A glutamate sits on a loop in the middle of the binding site, flanked by helices and strands rich in small nonpolar side chains and arginines. It belongs to the target, a bacterial CdiA-CT RNase A domain-containing protein from Amycolatopsis, and the binder is a nanobody. All structures and binding changes here are computed predictions, not observations.

The target sequence is: MNRDDGRSRSDRPDRERVAKLRADERAYGGHTFQRHVDIGPAGTRERALRILAAHDGAGCHRAGDATRWTSEHALARAVGGVERSPEYRKRLASAEDAIRRGEPPQTVRPVVRVRLADVLGPAWRSGVAGHRADATRVQPTRFGAGAQVVAVYRARPGGGWVLHTCYPVPRAGNP

The starting nanobody is: EVQLVESGGGLVQAGGSLRLSCVASGINISGNNMAWYRQPPGNERDWVATILDDDTYYADSVKGRFTVSRDNAKNTLYLQMNSLEPEDTATYYCWDHQNDIWGQGTLVTVSS

This is the structural model for those sequences.
Amino acid sequence: MNRDDGRSRSDRPDRERVAKLRADERAYGGHTFQRHVDIGPAGTRERALRILAAHDGAGCHRAGDATRWTSEHALARAVGGVERSPEYRKRLASAEDAIRRGEPPQTVRPVVRVRLADVLGPAWRSGVAGHRADATRVQPTRFGAGAQVVAVYRARPGGGWVLHTCYPVPRAGNP
Amino acid sequence: EVQLVESGGGLVQAGGSLRLSCVASGINISGNNMAWYRQPPGNERDWVATILDDDTYYADSVKGRFTVSRDNAKNTLYLQMNSLEPEDTATYYCWDHQNDIWGQGTLVTVSS
């Protein structure tokens, strides 16, 4: 199978998806673009420095990653892959069931996780970047083989779902 | 392996109080949307309370009597249940919205 042909065929839908996602973020809020696309390497380093400066109730430094998509194309492919996944279908069904059982829609924020390799293909590492706060330093994020896209959705008024945030994570930490 | 384990259930007289705990292992629930549900005997599972970030939400039947909270350092979700009524008798489950994972439940029986 020619992967270049597959990537070429997805460029037009990718631009359309980005436009829709940006419009949704403006209309309904969210922080996919603000926190994970419209941010460069200096921005993720700065966010990681803020994580390092924070502490828990015992005064210990916090650890964590600030990540980003290296292009709108990478984001579009990741979101498209998530929304075609069985994980997406299963998770949204359980979210809709929660609303039927009385939970207010604004509290129901389904999270879908899919491997980055499954949504971006074997060259997936070129689509993601970030910085990790670790003990006393900030370093580039190392993305492992189990790295995932995390997509968080919110209920749309009148039904359906909009993307709240979507970001890469360097390992399968929370399944 | 990933688990949510509820505890703290038992038999209590009407008007009494219980605190339920839901301890997570294999996942970190810090910052997750977490909920309590309950299943009365012979009935379907119903929503009780949700904590989303620092905000809390309650079913009308438990407002003012129940409080959901969490302790991120202990990776534990709590449900403080006060002024218990016989209608609160149910198996109580915690649910991690983020990971779509349910605990096994803890039985609460409220006697008149």

Numbering runs sequentially along each chain, without an antibody scheme. The binder's Tyr37, Thr50 and His97 start out hydrogen-bonded to that glutamate, Glu103. Each round mutates the reference, meaning the best binder so far, within its binding loops, CDR1, CDR2 and CDR3.

With leucine in place of Asn28 and alanine in place of Thr50, the variant binds about as well as the reference: true or false? False; it is predicted to bind worse. In CDR2, Ala50 still rests against target Thr107 but has no hydroxyl to offer Glu103. In CDR1, position 28 loses its backbone hydrogen bond to target Asn174. Either loss could matter.

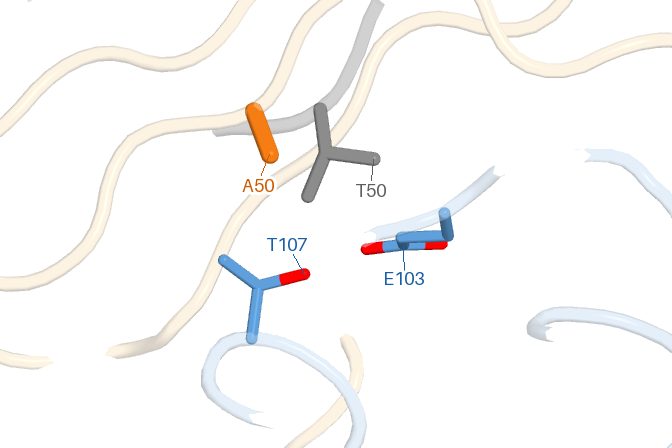
Alanine (orange) in place of Thr50 (gray), beside target Glu103 and Thr107 (blue). Here and below, any dashes link polar atoms that lie close in one sampled model; the description keeps to bonds found in a majority of the models.

With asparagine in place of Ile27, serine in place of Asn28, valine in place of Ala35 and aspartate in place of Asn99, how well does the nanobody bind? Far less well, the model predicts, and it finds no reliable placement. Asn99 in CDR3 hydrogen-bonds to target Arg113, so aspartate might seem a natural fit, but without a pose the cause stays open.

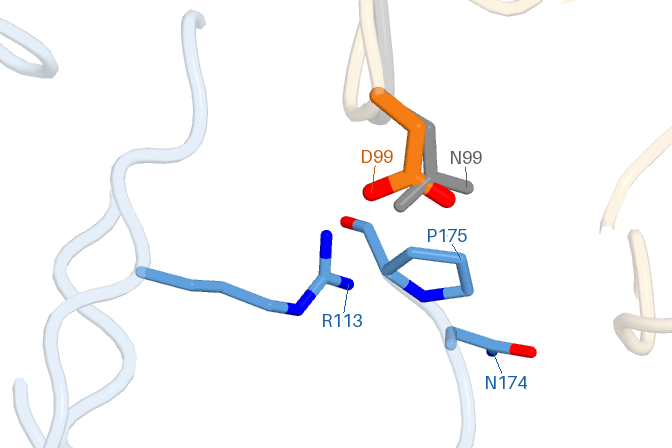
Aspartate in place of Asn99, laid onto the reference pose near target Arg113, Asn174 and Pro175.

Do valine in place of Asn28, serine in place of Thr50 and phenylalanine in place of Tyr57 weaken or strengthen the grip? They weaken the predicted grip. Ser50 and Phe57 preserve their predecessors' contacts. The cost may lie elsewhere: binder position 28 again loses its hydrogen bond to target Asn174, and binder Asp100 loses its bond to target Ser94.

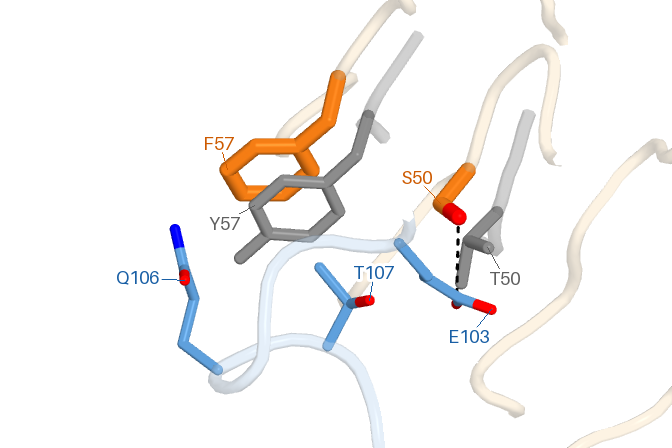
Phenylalanine in place of Tyr57 and serine in place of Thr50, with target Glu103, Gln106 and Thr107.

Would histidine in place of Asn32, tryptophan in place of His97, methionine in place of Gln98 and threonine in place of Asp100 make a weaker binder? No, this variant is predicted to bind better, and it becomes the reference.

In CDR3, Trp97 keeps histidine's hydrogen bond to target Glu103 and its contact with Val108, while spreading onto Ala95, Ala98, Arg109 and Pro110. Its broad ring with an NH donor plausibly suits a largely nonpolar patch containing a carboxylate. Met98 trades packing against target Val111 for a backbone hydrogen bond to Arg113, Thr100 stays against target Arg91, and His32 makes no lasting contact. The mutations arrive together, so none earns sole credit.

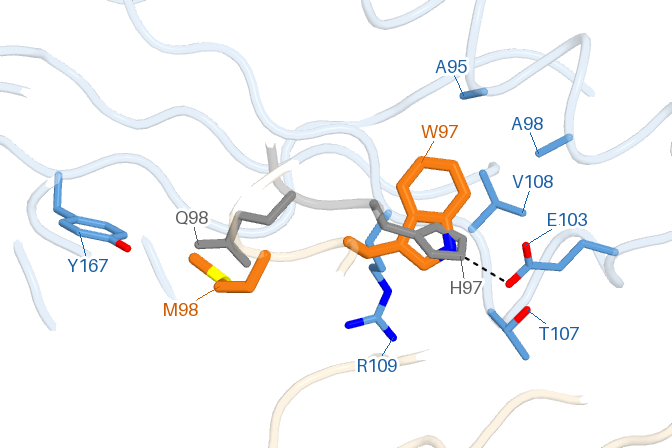
Tryptophan in place of His97 and methionine in place of Gln98, with target Ala95, Ala98, Glu103, Val108 and Tyr167.

How does a variant with arginine in place of Asn33, serine in place of Ala35, asparagine in place of Leu52 and aspartate in place of Tyr57 compare with the reference? It is predicted to fall far short, with no dependable pose. In the reference, Asn33 bonds to the backbone of target Thr107, and Tyr57 covers target Pro104, Gln106 and Thr107. A long arginine or a charged aspartate may fit that loop poorly.

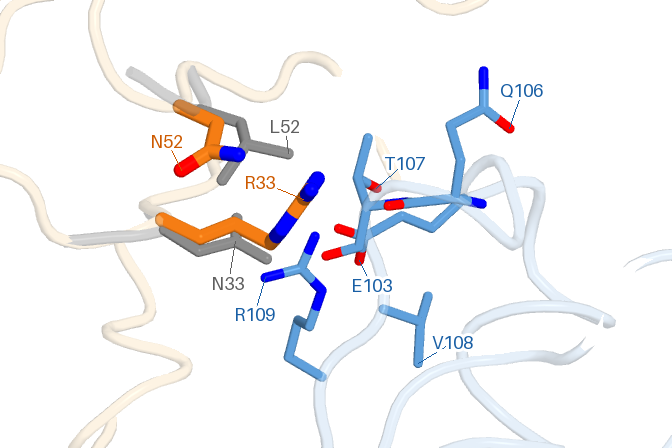
Arginine in place of Asn33 and asparagine in place of Leu52, laid onto the reference pose near target Gln106, Thr107 and Arg109.

Is it true that threonine in place of Asn28, histidine in place of Trp97 and phenylalanine in place of Met98 leave binding about equal? No, computed binding is worse. His97 retains the bond to target Glu103 but gives up Ala95, Ala98, Arg109 and Pro110, suggesting that tryptophan's breadth matters. Thr28 also lets go of target Arg62, while Phe98 picks up target Pro175.

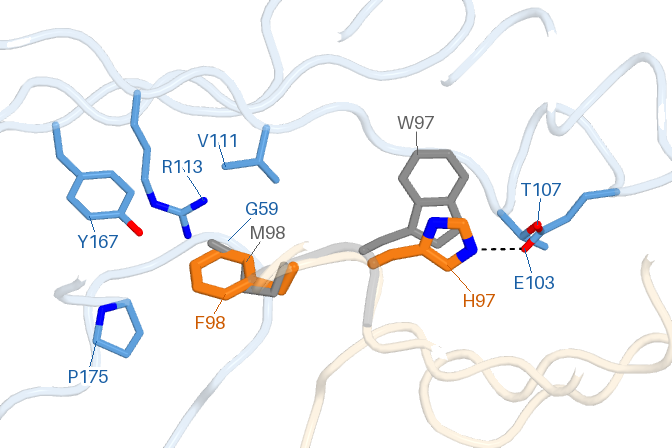
Histidine in place of Trp97 and phenylalanine in place of Met98, with target Glu103, Arg113 and Pro175.

After putting valine in place of Ile27 and valine in place of Thr100, how good is binding? The prediction is poorer than before. Val27 reaches target Pro175, and Val100, shaped like threonine without its hydroxyl, still meets target Arg91. The harm may be indirect, since binder Trp97 loses its bond to target Glu103 and binder Tyr57 slips off target Pro104 and Gln106.

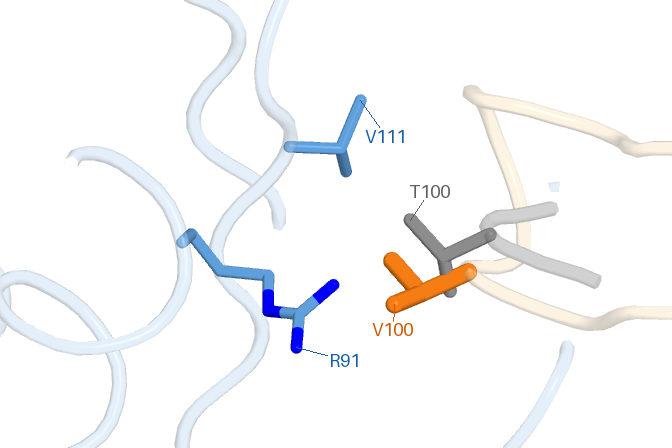
Valine in place of Thr100, with target Arg91 and Val111.

Does the hold loosen or tighten with serine in place of Asn28, valine in place of Leu52 and tryptophan in place of Met98? It is predicted to tighten, and all three mutations enter the reference. Trp98 keeps the backbone bond to target Arg113 and lays its ring against Val152 and Tyr167 on the target's strands. Val52 settles against target Thr107, which leucine only grazes. This added nonpolar contact probably outweighs Ser28's loss of target Arg62.

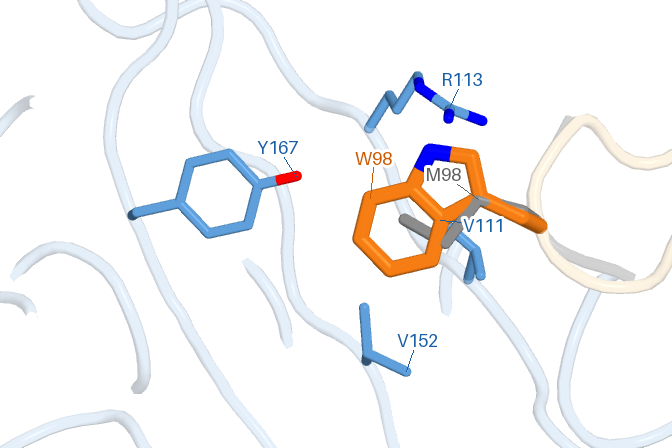
Tryptophan in place of Met98, with target Arg113, Val152 and Tyr167.

Would binding suffer with aspartate in place of Asn33, threonine in place of Asn99 and leucine in place of Thr100? Yes, severely, according to the model, which cannot place the variant with confidence. Aspartate lacks the amide donor that Asn33 can offer the backbone of target Thr107. That is one possible cause, though the CDR3 mutations may contribute.

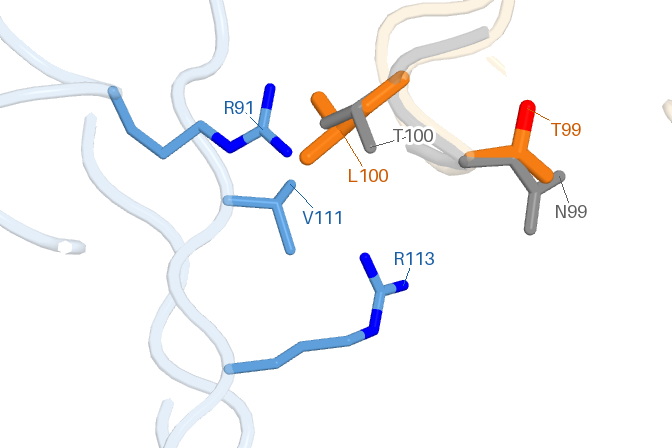
Leucine in place of Thr100 and threonine in place of Asn99, laid onto the reference pose near target Arg91, Val111 and Arg113.

How do serine in place of Tyr57 and tyrosine in place of Trp98 measure up against the reference? Predicted binding is far worse. Little Ser57 hardly reaches target Pro104 and Thr107. Tyr98 holds the backbone bond to target Arg113 but loses Val152 and Tyr167, so a smaller aromatic ring seems insufficient to span that patch.

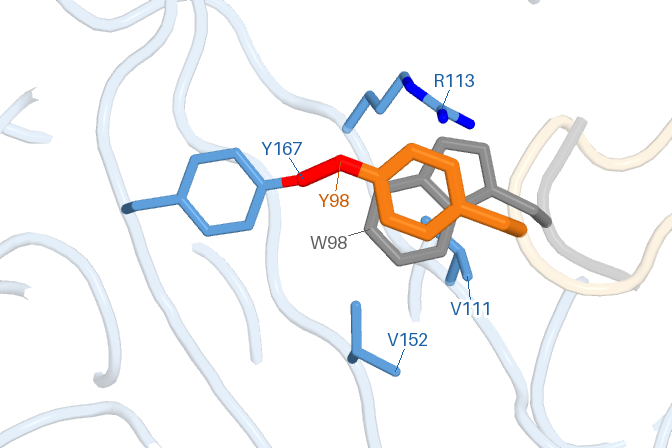
Tyrosine in place of Trp98, with target Arg113, Val152 and Tyr167.

Glycine in place of Tyr57 and phenylalanine in place of Trp97 make little difference: true or false? False; computed binding is much worse, and no trustworthy pose emerges. Glycine removes the ring covering target Pro104 and Thr107, while phenylalanine has no NH for target Glu103. Both could undermine the hold on this loop.

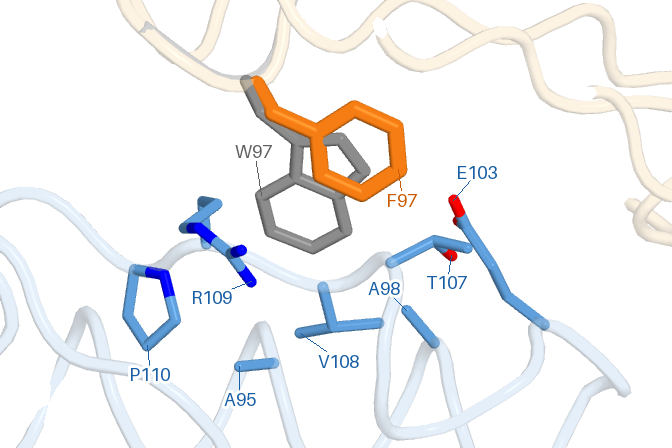
Phenylalanine in place of Trp97, laid onto the reference pose near target Ala95, Ala98, Glu103 and Val108.

How well does the nanobody bind with aspartate in place of Thr50, glutamate in place of Tyr57, aspartate in place of Asn99 and alanine in place of Thr100? Much less well, by prediction, and its position is uncertain. Asp50 would put a negative charge beside target Glu103, and Glu57 swaps a packing ring for another acid. Repulsion is a reasonable guess, with no contacts to confirm it.

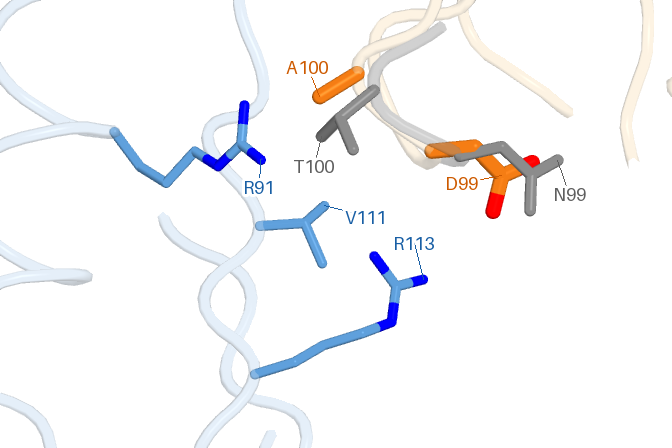
Alanine in place of Thr100 and aspartate in place of Asn99, laid onto the reference pose near target Arg91, Val111 and Arg113.

Is the grip weaker or stronger with serine in place of Gly26, isoleucine in place of Thr50, phenylalanine in place of Tyr57 and glutamine in place of Asn99? The modelled grip is far weaker. Ile50 presses on target Glu103 without bonding to it, and binder Trp97 loses its bond there too. Covering a carboxylate while removing its partners is probably costly, even though Phe57 keeps its packing and Gln99 gains target Pro175.

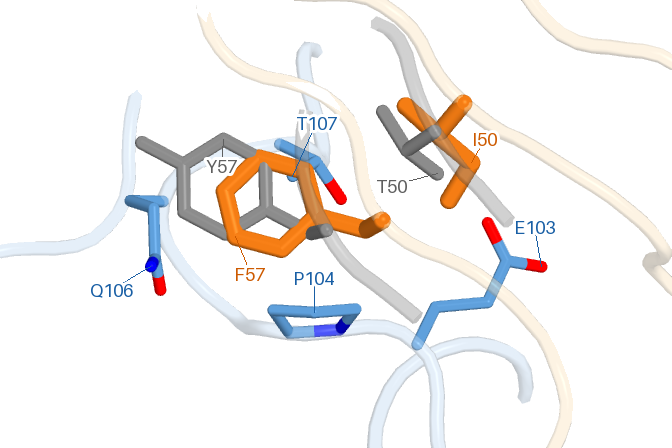
Phenylalanine in place of Tyr57 and isoleucine in place of Thr50, with target Glu103, Pro104 and Thr107.

Would a variant with glutamate in place of Gly26 and tryptophan in place of Tyr57 bind less well? No, it is expected to bind better, and it becomes the reference. Trp57 lies against target Pro104 and Thr107 just as tyrosine does, and Glu26 merely brushes target Asn174. The larger ring may cover the loop more fully, but the contacts alone do not explain the gain.

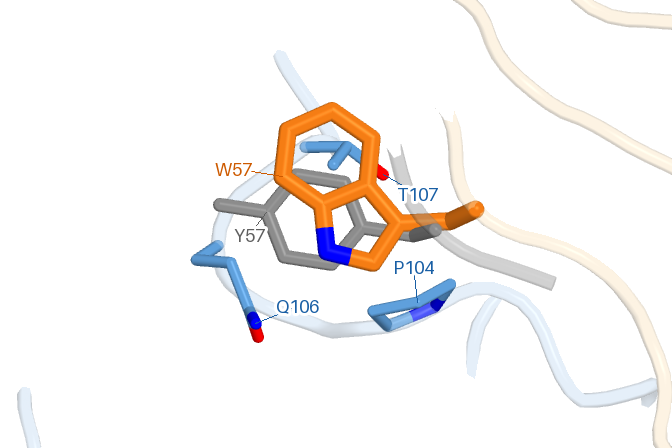
Tryptophan in place of Tyr57, with target Pro104, Gln106 and Thr107.

How does the binder fare with leucine in place of Val52, tyrosine in place of Trp57, histidine in place of Trp97 and aspartate in place of Thr100? It is predicted to underperform the reference. Asp100 gains a salt bridge to target Arg91 and a hydrogen bond to Ser94. However, His97 covers less of the target, Leu52 eases off target Thr107, and binder Trp98 loses target Arg113 and Tyr167. The gains apparently cannot compensate.

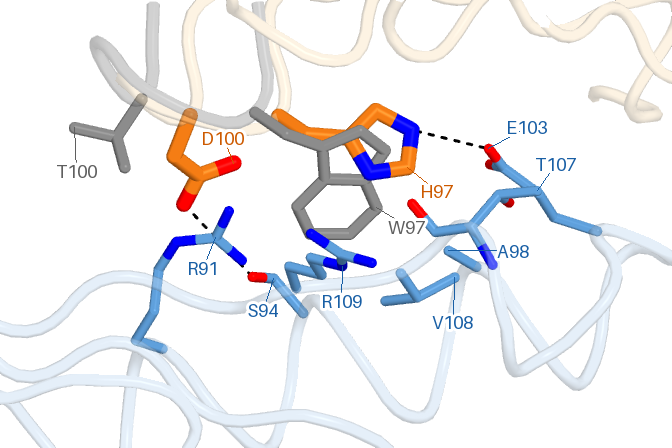
Histidine in place of Trp97 and aspartate in place of Thr100, with target Arg91, Ser94, Glu103 and Val108.

Is it true that binding stays level with proline in place of Asn33, tyrosine in place of Trp57, histidine in place of Trp97 and aspartate in place of Thr100? No, the prediction is worse. Pro33 loses the bond to the backbone of target Thr107, although His97 now makes one. Asp100 again pairs with target Arg91, and again the thinner packing at binder positions 97 and 98 may outweigh it.

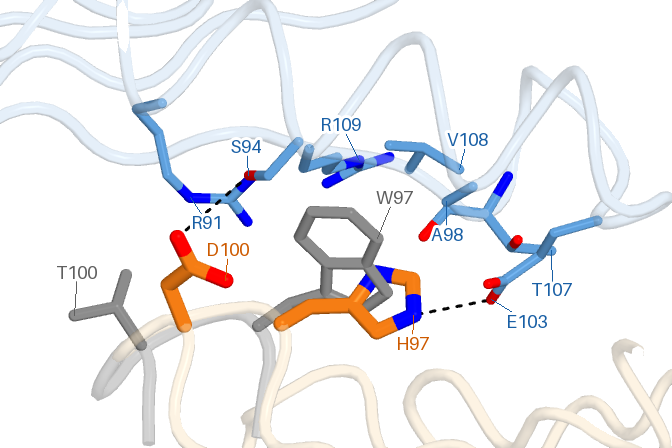
Histidine in place of Trp97 and aspartate in place of Thr100, with target Arg91, Ser94, Glu103 and Thr107.

The best design overall comes from the round that introduces Glu26 and Trp57, and it also carries Ser28, His32, Val52, Trp97, Trp98 and Thr100. It is predicted to bind far better than the start, with a confidently modelled interface.

Its sequence is: EVQLVESGGGLVQAGGSLRLSCVASEISISGHNMAWYRQPPGNERDWVATIVDDDTWYADSVKGRFTVSRDNAKNTLYLQMNSLEPEDTATYYCWDWWNTIWGQGTLVTVSS

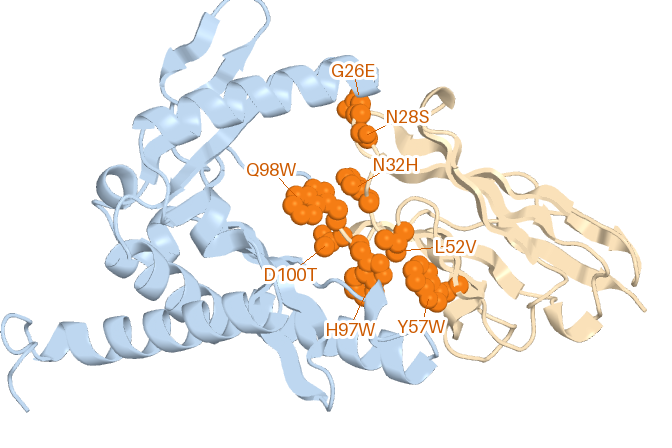
The whole final complex, with the target pale blue, the binder pale orange and side chains that differ from the start as orange spheres.

What, then, does this target want? The predictions favor broad aromatic side chains around a hydrogen-bonded Glu103. Binder Trp97 both bonds to that glutamate and covers the nearby nonpolar surface, Trp98 reaches target Val152 and Tyr167, and Trp57 covers target Pro104 and Thr107, with compact Val52 also against Thr107.

They also favor keeping neutral donors: binder Tyr37 and Thr50 for target Glu103, and binder Asn33 for the backbone of target Thr107. The binder's framework residues Glu44 and Trp47 hold target Arg101, though no round tests them. Judging from mutations made in groups, the things to avoid are shrinking Trp97 or Trp98, small or acidic residues at binder position 57, nonpolar or acidic ones at 50, replacing Asn33, and trading broad packing for a salt bridge.